Mutational analysis of a minibinder against ribosome-binding factor A

The target was ribosome-binding factor A from Schleiferiaceae.

Target sequence: MKANRVARVESFLQEEFGSLFQKIGKNTFPGVLISVTAVKITPDLSIARIYLSVFPYEKHKDVKLYLDENYVAIKQEAAKLVGKHLRIMPDLHFLIDEAFEKEAEIDKLLKEGGENPIK

Starting binder sequence: SDEEEEVRRLLEEIEGMEEFEDEEGDSELQREIRRHIRYLKYVAHINVRQYLRYQRRRGQYDEEDLRLLIELLREYRRVKRRYARYLRENQ

Predicted structure:
Amino acid sequence: MKANRVARVESFLQEEFGSLFQKIGKNTFPGVLISVTAVKITPDLSIARIYLSVFPYEKHKDVKLYLDENYVAIKQEAAKLVGKHLRIMPDLHFLIDEAFEKEAEIDKLLKEGGENPIK
Amino acid sequence: SDEEEEVRRLLEEIEGMEEFEDEEGDSELQREIRRHIRYLKYVAHINVRQYLRYQRRRGQYDEEDLRLLIELLREYRRVKRRYARYLRENQ
């Protein structure tokens, strides 16, 4: 099945970039955990969307700004980890996972449609 | 360490909590809540797995980072407990 190749690449990138972002959190953002929750790569392997969990969530804007401002260096480090396993190094797009922000959205829906306050 | 054991204990507690599978008759909101709980469980596991993998490659453990994992896991537990209460009370 040809879909297995894309999934294998996405899984491999999630593992390797997980280590990279743990290192970035440790070295650049003491007190912040950064994890890779998903990697979605285009079929031609030209773009990898990298979804990041940032804890505490309030730090996500600082993390995103750092990644954007240091893109070249981060892509260079990423290439050292995975470059020989890919024919062409994809462009990296960093996106923040908003899991914690969804709680506010759910609470709004509970108030609009429900009568069961959470104690 | 005490922190490593607490991480393990919190993970076991999160795994052992009632799994919120979709039920016949669920409203759209109830399905949304169950999906969110399952996703938070996934995110918690990813954070622990990637942190521990990184620490093994370094060959050393940092207690401050383990405390952050504990805070993260406690936050996920708090959210899960809150929504579990809502689901139980609205069945």

All structures and binding outcomes reported here were predicted computationally, and none was measured.

Round 1. The starting binder was mutated from Y to T at position 51 and from Q to E at position 60, and the result was predicted to bind better. In helix 2, Y51 had only grazed target Q22, whereas the smaller T51 formed a hydrogen bond with it. Loop position 60 had no lasting target contact before or after. Elsewhere, binder L40 settled against target A99 and F100, and binder I46 against target T37. A compact hydroxyl side chain may have let helix 2 sit more closely, although the mutations were not tested separately. Both were carried into the working design.

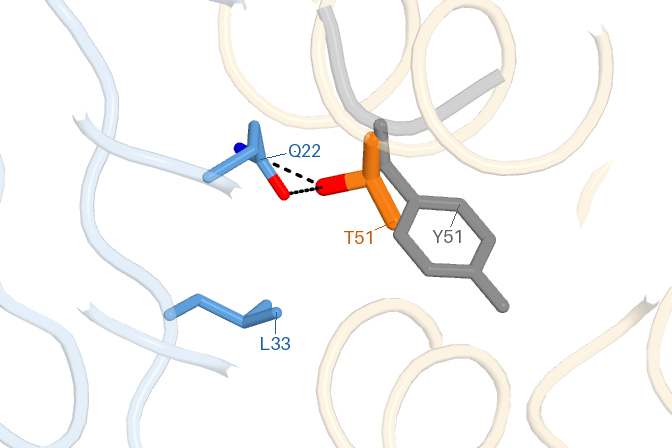
Y to T at position 51, with the old side chain in gray, the new one in orange, and target Q22 and L33 in blue. Only one of the repeated predictions is pictured each time, with dashes for its possible hydrogen bonds; some don't hold up in repeat predictions, and the text doesn't count them.

Round 2. Mutation of G to D at position 25 and R to K at position 49 left predicted binding about the same. Loop position 25 did not engage the target in either form. In helix 2, R49 had formed a salt bridge with target E15, which the shorter K49 did not maintain despite its equal charge. That bridge appeared dispensable, and neither mutation was kept.

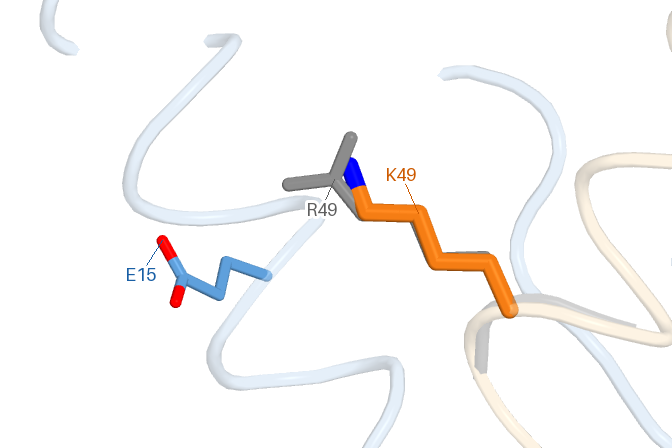
R to K at position 49, shown with target E15.

Round 3. The calculation was indifferent to L to R at position 29 combined with R to K at position 53, both in helix 2. Binder R29 replaced hydrophobic contact with target L109 and L110 by a hydrogen bond to the L109 backbone. Binder K53 retained the salt bridge to target E15 but lost the bond to its backbone and the bridge to E16. Binder Q50 also gained contact with target S35. Gains and losses may have balanced, and the working design stood.

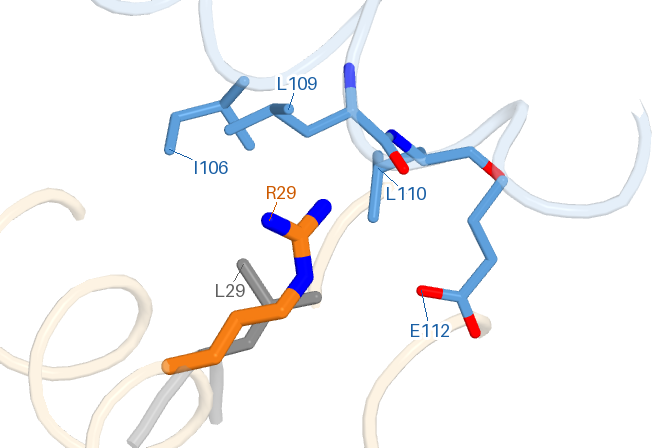
L to R at position 29, shown with target I106, L109, L110 and E112.

Round 4. A variant with D to F at position 26 and I to L at position 33 was about equivalent by the score. The aromatic ring at loop position 26 found no stable partner on the target. In helix 2, binder L33 lay against target I106 and L110 as I33 had, suggesting that this hydrophobic patch accepted either isomer. The variant was set aside.

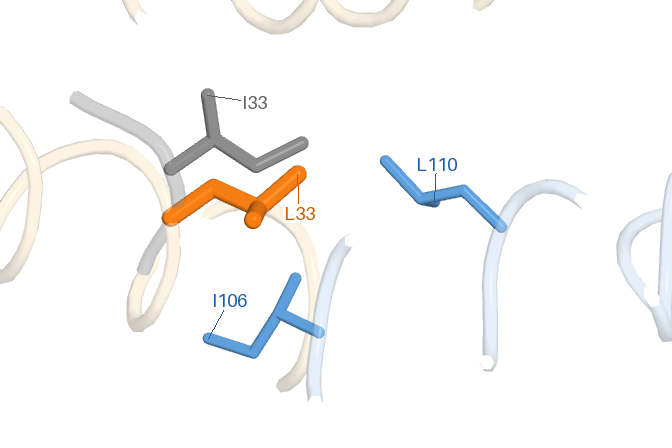
I to L at position 33, shown with target I106 and L110.

Round 5. Changing E to S at position 32 and L to I at position 72 was expected to have little effect on affinity. In helix 2, S32 gave up the salt bridge to target K102, instead hydrogen bonding to target N116 and touching I118. In helix 3, I72 stayed against target F55 but no longer reached F100, while binder L68 gained contact with F55. The new contacts may have offset the losses, and the pair was not adopted.

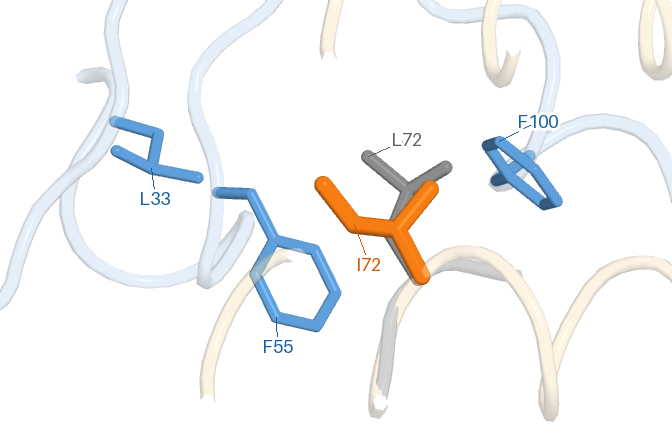
L to I at position 72, shown with target L33, F55 and F100.

Round 6. Y to H at position 39, together with R to K at position 49, was neither favored nor disfavored by the calculation. In helix 2, H39 reproduced the tyrosine's hydrogen bond to target D97 and its contact with D97 and A99, so a smaller polar ring seemed sufficient. Binder K49 again lacked the bridge to target E15. The working design was unchanged.

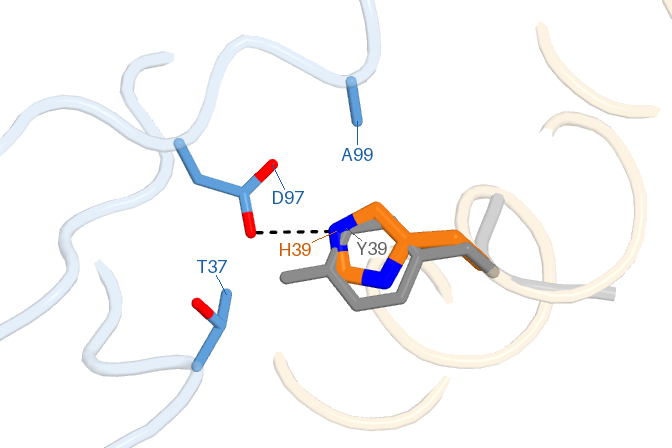
Y to H at position 39, shown with target T37, D97 and A99.

Round 7. With L to V at position 40 and V to W at position 43, both in helix 2, the binder was predicted to bind worse. The shorter V40 lost contact with target A99 and F100. Binder W43 extended beyond target T37, the valine's partner, to S53, D97, A99 and F100. The bulky indole may have crowded this partly polar surface, although the loss at position 40 could also have contributed. Both mutations were rejected.

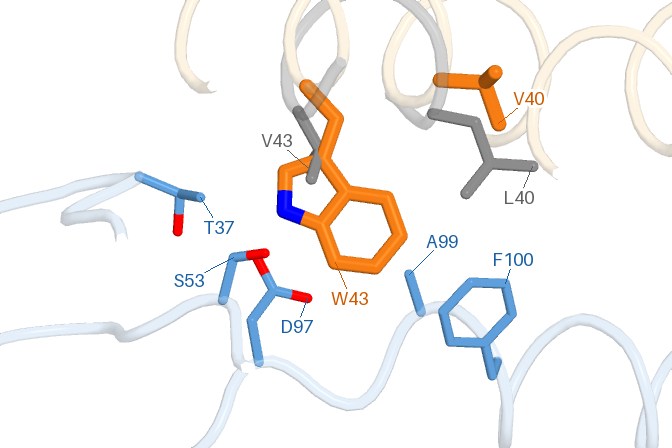
V to W at position 43 and L to V at position 40, shown with target T37, S53, D97, A99 and F100.

Round 8. Predicted binding was essentially unaltered by L to I at position 29 and Y to L at position 54, both in helix 2. Binder I29 remained against target L109 and L110 and also reached I106. Binder L54 rested on target Q22 and K23 as the tyrosine had, implying that this site needed neither the ring nor its hydroxyl. Neither mutation was retained.

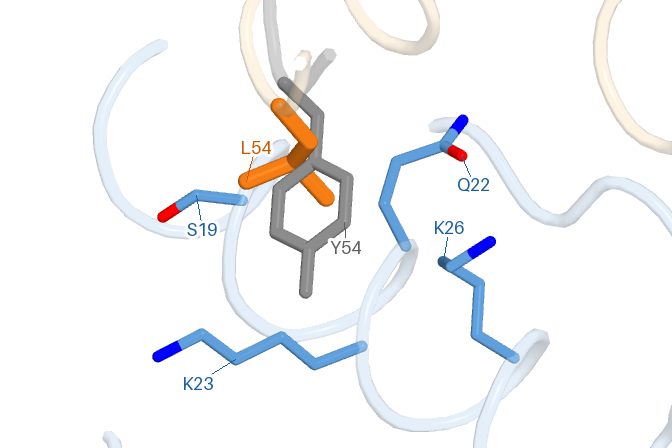
Y to L at position 54, shown with target S19, Q22, K23 and K26.

Round 9. The combination of G to H at position 25 and L to I at position 68 was predicted neither to stabilize nor to destabilize the complex. The loop residue at position 25 again made no persistent contact. In helix 3, I68 preserved the nonpolar contacts with target G31, V32 and L33 and added F55. Either aliphatic side chain appeared to suit this surface, and the working design stayed as it was.

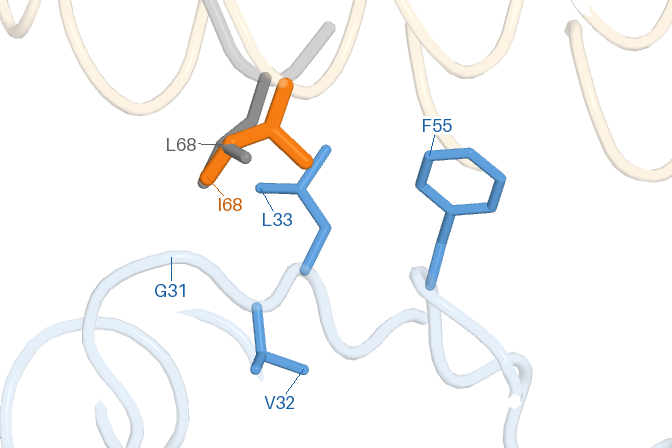
L to I at position 68, shown with target G31, V32, L33 and F55.

Round 10. Mutating S to D at position 27 and E to A at position 64 gave a comparable design by the score. Loop position 27 had no regular target partner in either form, and A64 in helix 3 lost only a glancing contact with target G31. Both sites were peripheral, which probably explained why their charge mattered little. The mutations were dropped.

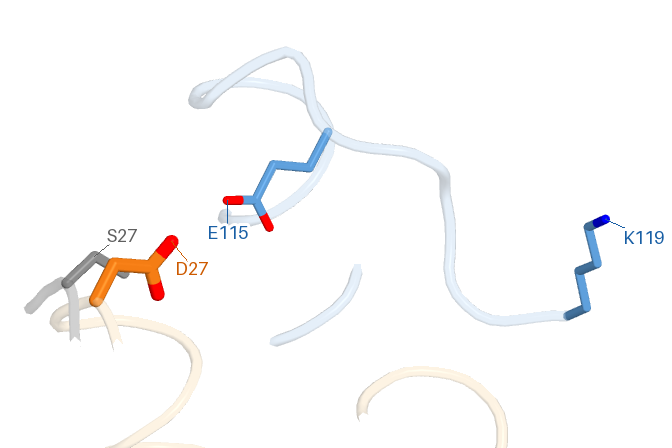
S to D at position 27, shown with target E115 and K119.

Round 11. R to Q at position 57 and Y to R at position 86 were together expected to leave affinity much as it was. In helix 2, the neutral Q57 kept the hydrogen bond to target S19. In helix 3, R86 still leaned on target L110 and added a salt bridge to D107, whose benefit may have been offset by the cost of removing water from the charges. The pair was not carried forward.

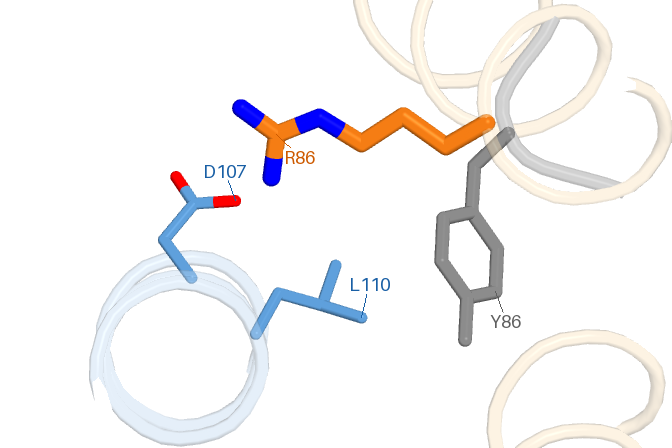
Y to R at position 86, shown with target D107 and L110.

Round 12. The calculation showed no clear preference when D to G at position 62 was paired with L to V at position 69. Loop residue G62 could not form the aspartate's salt bridge to target K26. In helix 3, V69 only brushed target L33, which also lost its contact with binder D65. New interactions, including a bridge from binder R57 to target E16, may have compensated. The working design was retained.

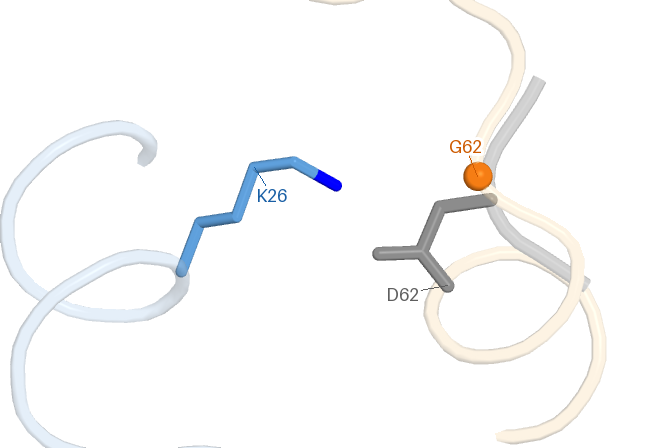
D to G at position 62, shown with target K26.

Round 13. A binder carrying D to F at position 62 and E to I at position 71 was predicted to bind about as well as the working design. Loop residue F62 lay against target K26 without the salt bridge, again suggesting that an acid was optional there. In helix 3, I71 contacted target F55 as the glutamate had, with no evident benefit from its greater hydrophobicity. Neither mutation was kept.

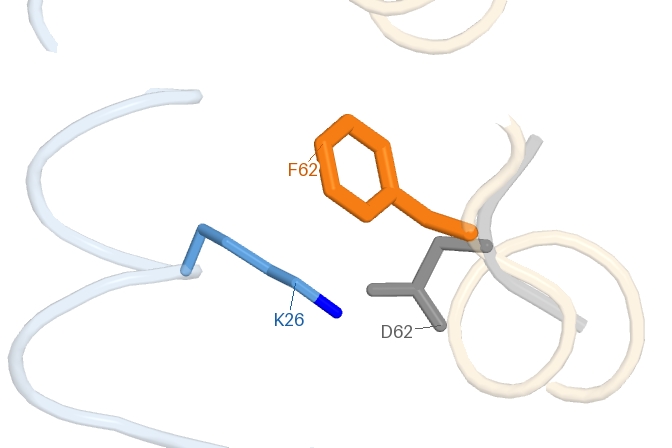
D to F at position 62, shown with target K26.

Round 14. L to A at position 29 with L to Y at position 69 was strongly disfavored by the calculation. In helix 2, A29 still touched target L110 but no longer reached L109. In helix 3, Y69 made only marginal contact with target L33. Binder D65 also lost target L33, and binder Y83 lost target L110. Weaker contact at position 69 had been tolerated with valine, so the bulk of the tyrosine, the truncation at position 29, or both were plausible causes. The variant was discarded.

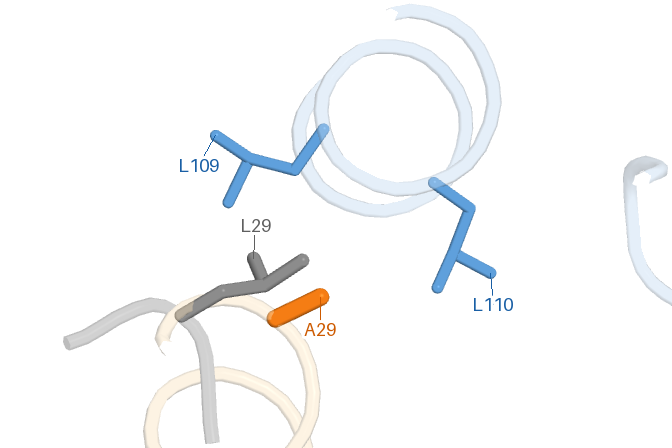
L to A at position 29, shown with target L109 and L110.

Round 15. Little change in affinity was expected from S to T at position 27 and H to N at position 36. Loop residue T27, like the serine, formed no lasting contact. In helix 2, N36 stayed against target K102 and I106 but lost contact with A99, including the hydrogen bond to its backbone. That bond appeared nonessential, and the working design stood.

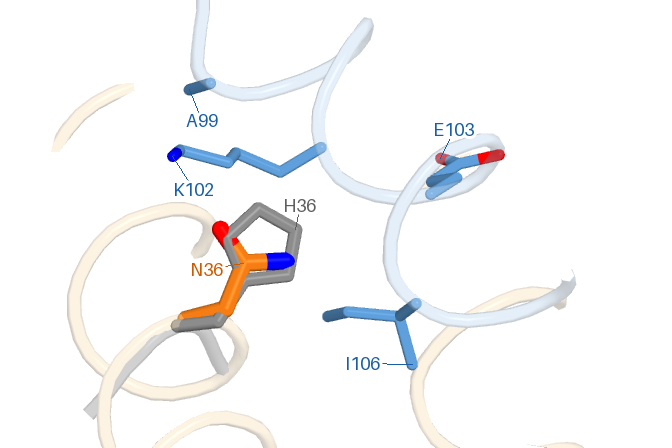
H to N at position 36, shown with target A99, K102, E103 and I106.

Round 16. The helix 3 mutations L to A at position 69 and Y to Q at position 86 were roughly neutral by the score. Binder A69 scarcely reached target L33, and binder Q86 scarcely reached target L110, while contacts appeared elsewhere, including binder N47 against target S35. The tolerance of alanine suggested that reduced contact at position 69 did not by itself explain round 14. The mutations were not adopted.

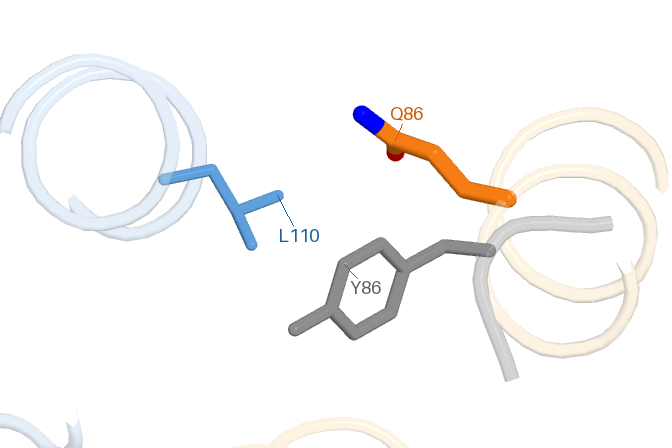
Y to Q at position 86, shown with target L110.

Round 17. R to K at position 34 with V to I at position 79 was expected to enhance affinity. Position 34 in helix 2 engaged the target in neither form. In helix 3, V79 had rested on target E103, whereas I79 only skimmed F100 and E103, so the local contacts did not explain the gain. Elsewhere, binder V43 reached target A99, binder R82 reached target I118, and binder R85 hydrogen bonded to the backbone of target K119, although binder Y83 lost target L110. A small repositioning of the helices may have been responsible. Both mutations entered the working design.

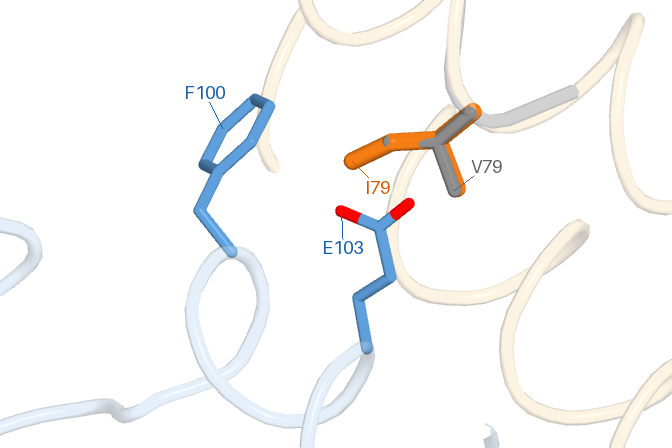
V to I at position 79, shown with target F100 and E103.

Round 18. Introducing Q to N at position 50 and L to F at position 72 was predicted to destabilize the complex greatly. In helix 2, the shorter N50 still touched target Q22 but lost G18 and the hydrogen bond to the V36 backbone. In helix 3, F72 added target L33 to its partners F55 and F100, yet binder L40, V43 and D65 lost contact with target F100, A99 and L33, respectively. The amide may have been too short, or the ring may have displaced its neighbors, and these effects were not separated. The pair was rejected.

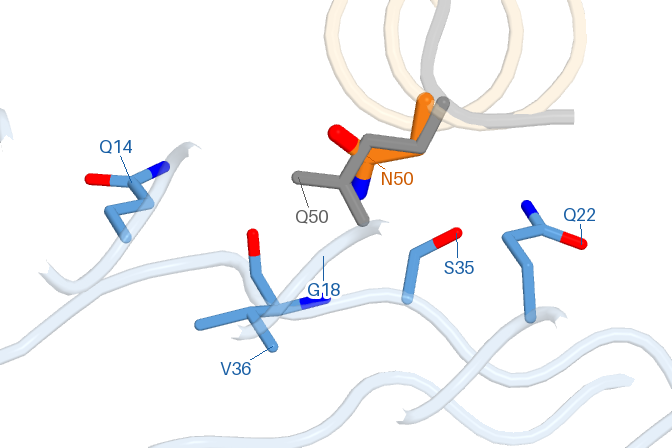
Q to N at position 50, shown with target Q14, G18, Q22, S35 and V36.

Round 19. L to A at position 40 and E to Q at position 64 produced no appreciable change in predicted binding. In helix 2, A40 kept contact with target F100 but not A99, while Q64 in helix 3 settled against target G31. The tolerance of a small residue at position 40 pointed to W43 as the likelier liability in round 7, without proving it. Neither mutation was retained.

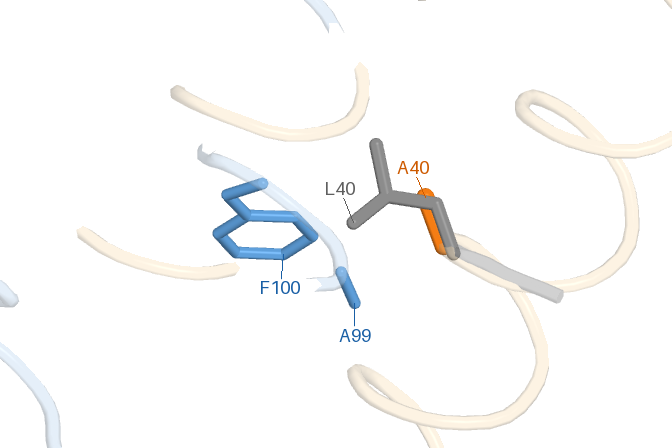
L to A at position 40, shown with target A99 and F100.

The best design was that of round 17, which carried Y to T at position 51, Q to E at position 60, R to K at position 34 and V to I at position 79. It was far superior to the starting binder by the score, and its interface was predicted with confidence.

Final binder sequence: SDEEEEVRRLLEEIEGMEEFEDEEGDSELQREIKRHIRYLKYVAHINVRQTLRYQRRRGEYDEEDLRLLIELLREYRRIKRRYARYLRENQ

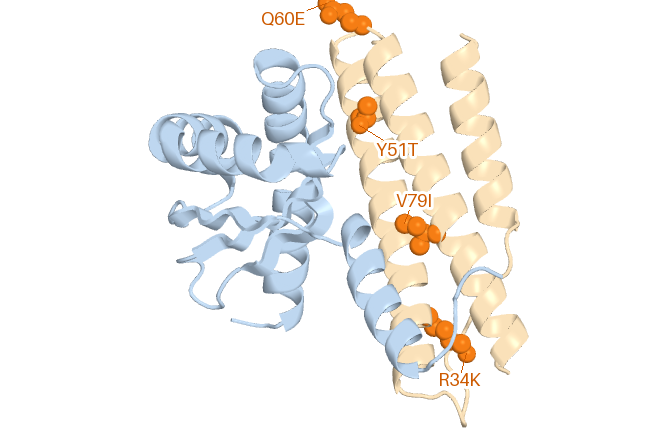
The final complex, with the target in pale blue, the binder in pale orange, and side chains that differ from the start as orange spheres.

Overall, the predictions favored a binder that combined a hydrogen-bonding stretch of helix 2 with moderately sized hydrophobic side chains on helices 2 and 3. In the polar stretch, binder Q50 reached the backbone of target V36, and the compact T51 bonded to target Q22. A polar ring at position 39, Y or H, served target D97. Binder Y42 bonded to target Q14 and T37, and binder N47 to target S35 and S53, although neither was varied.

Aliphatic residues at binder positions 29 and 33 suited target I106, L109 and L110. Those at positions 40 and 43 covered target T37, A99 and F100, and those at 68, 69 and 72 covered target L33, F55 and F100. Exchanges between L and I were tolerated wherever tried. Complementary charges faced target E15, K26, K102, E103 and D107, but the salt bridges from binder positions 32, 49 and 62 each appeared dispensable.

The predictions disfavored variants that put a large aromatic residue at position 43, 69 or 72 while shortening the side chain at position 40, 29 or 50, respectively. Since these mutations came in pairs, the cautious reading was to keep positions 43, 69 and 72 aliphatic, retain a side chain larger than alanine at position 29, and preserve the reach of Q50.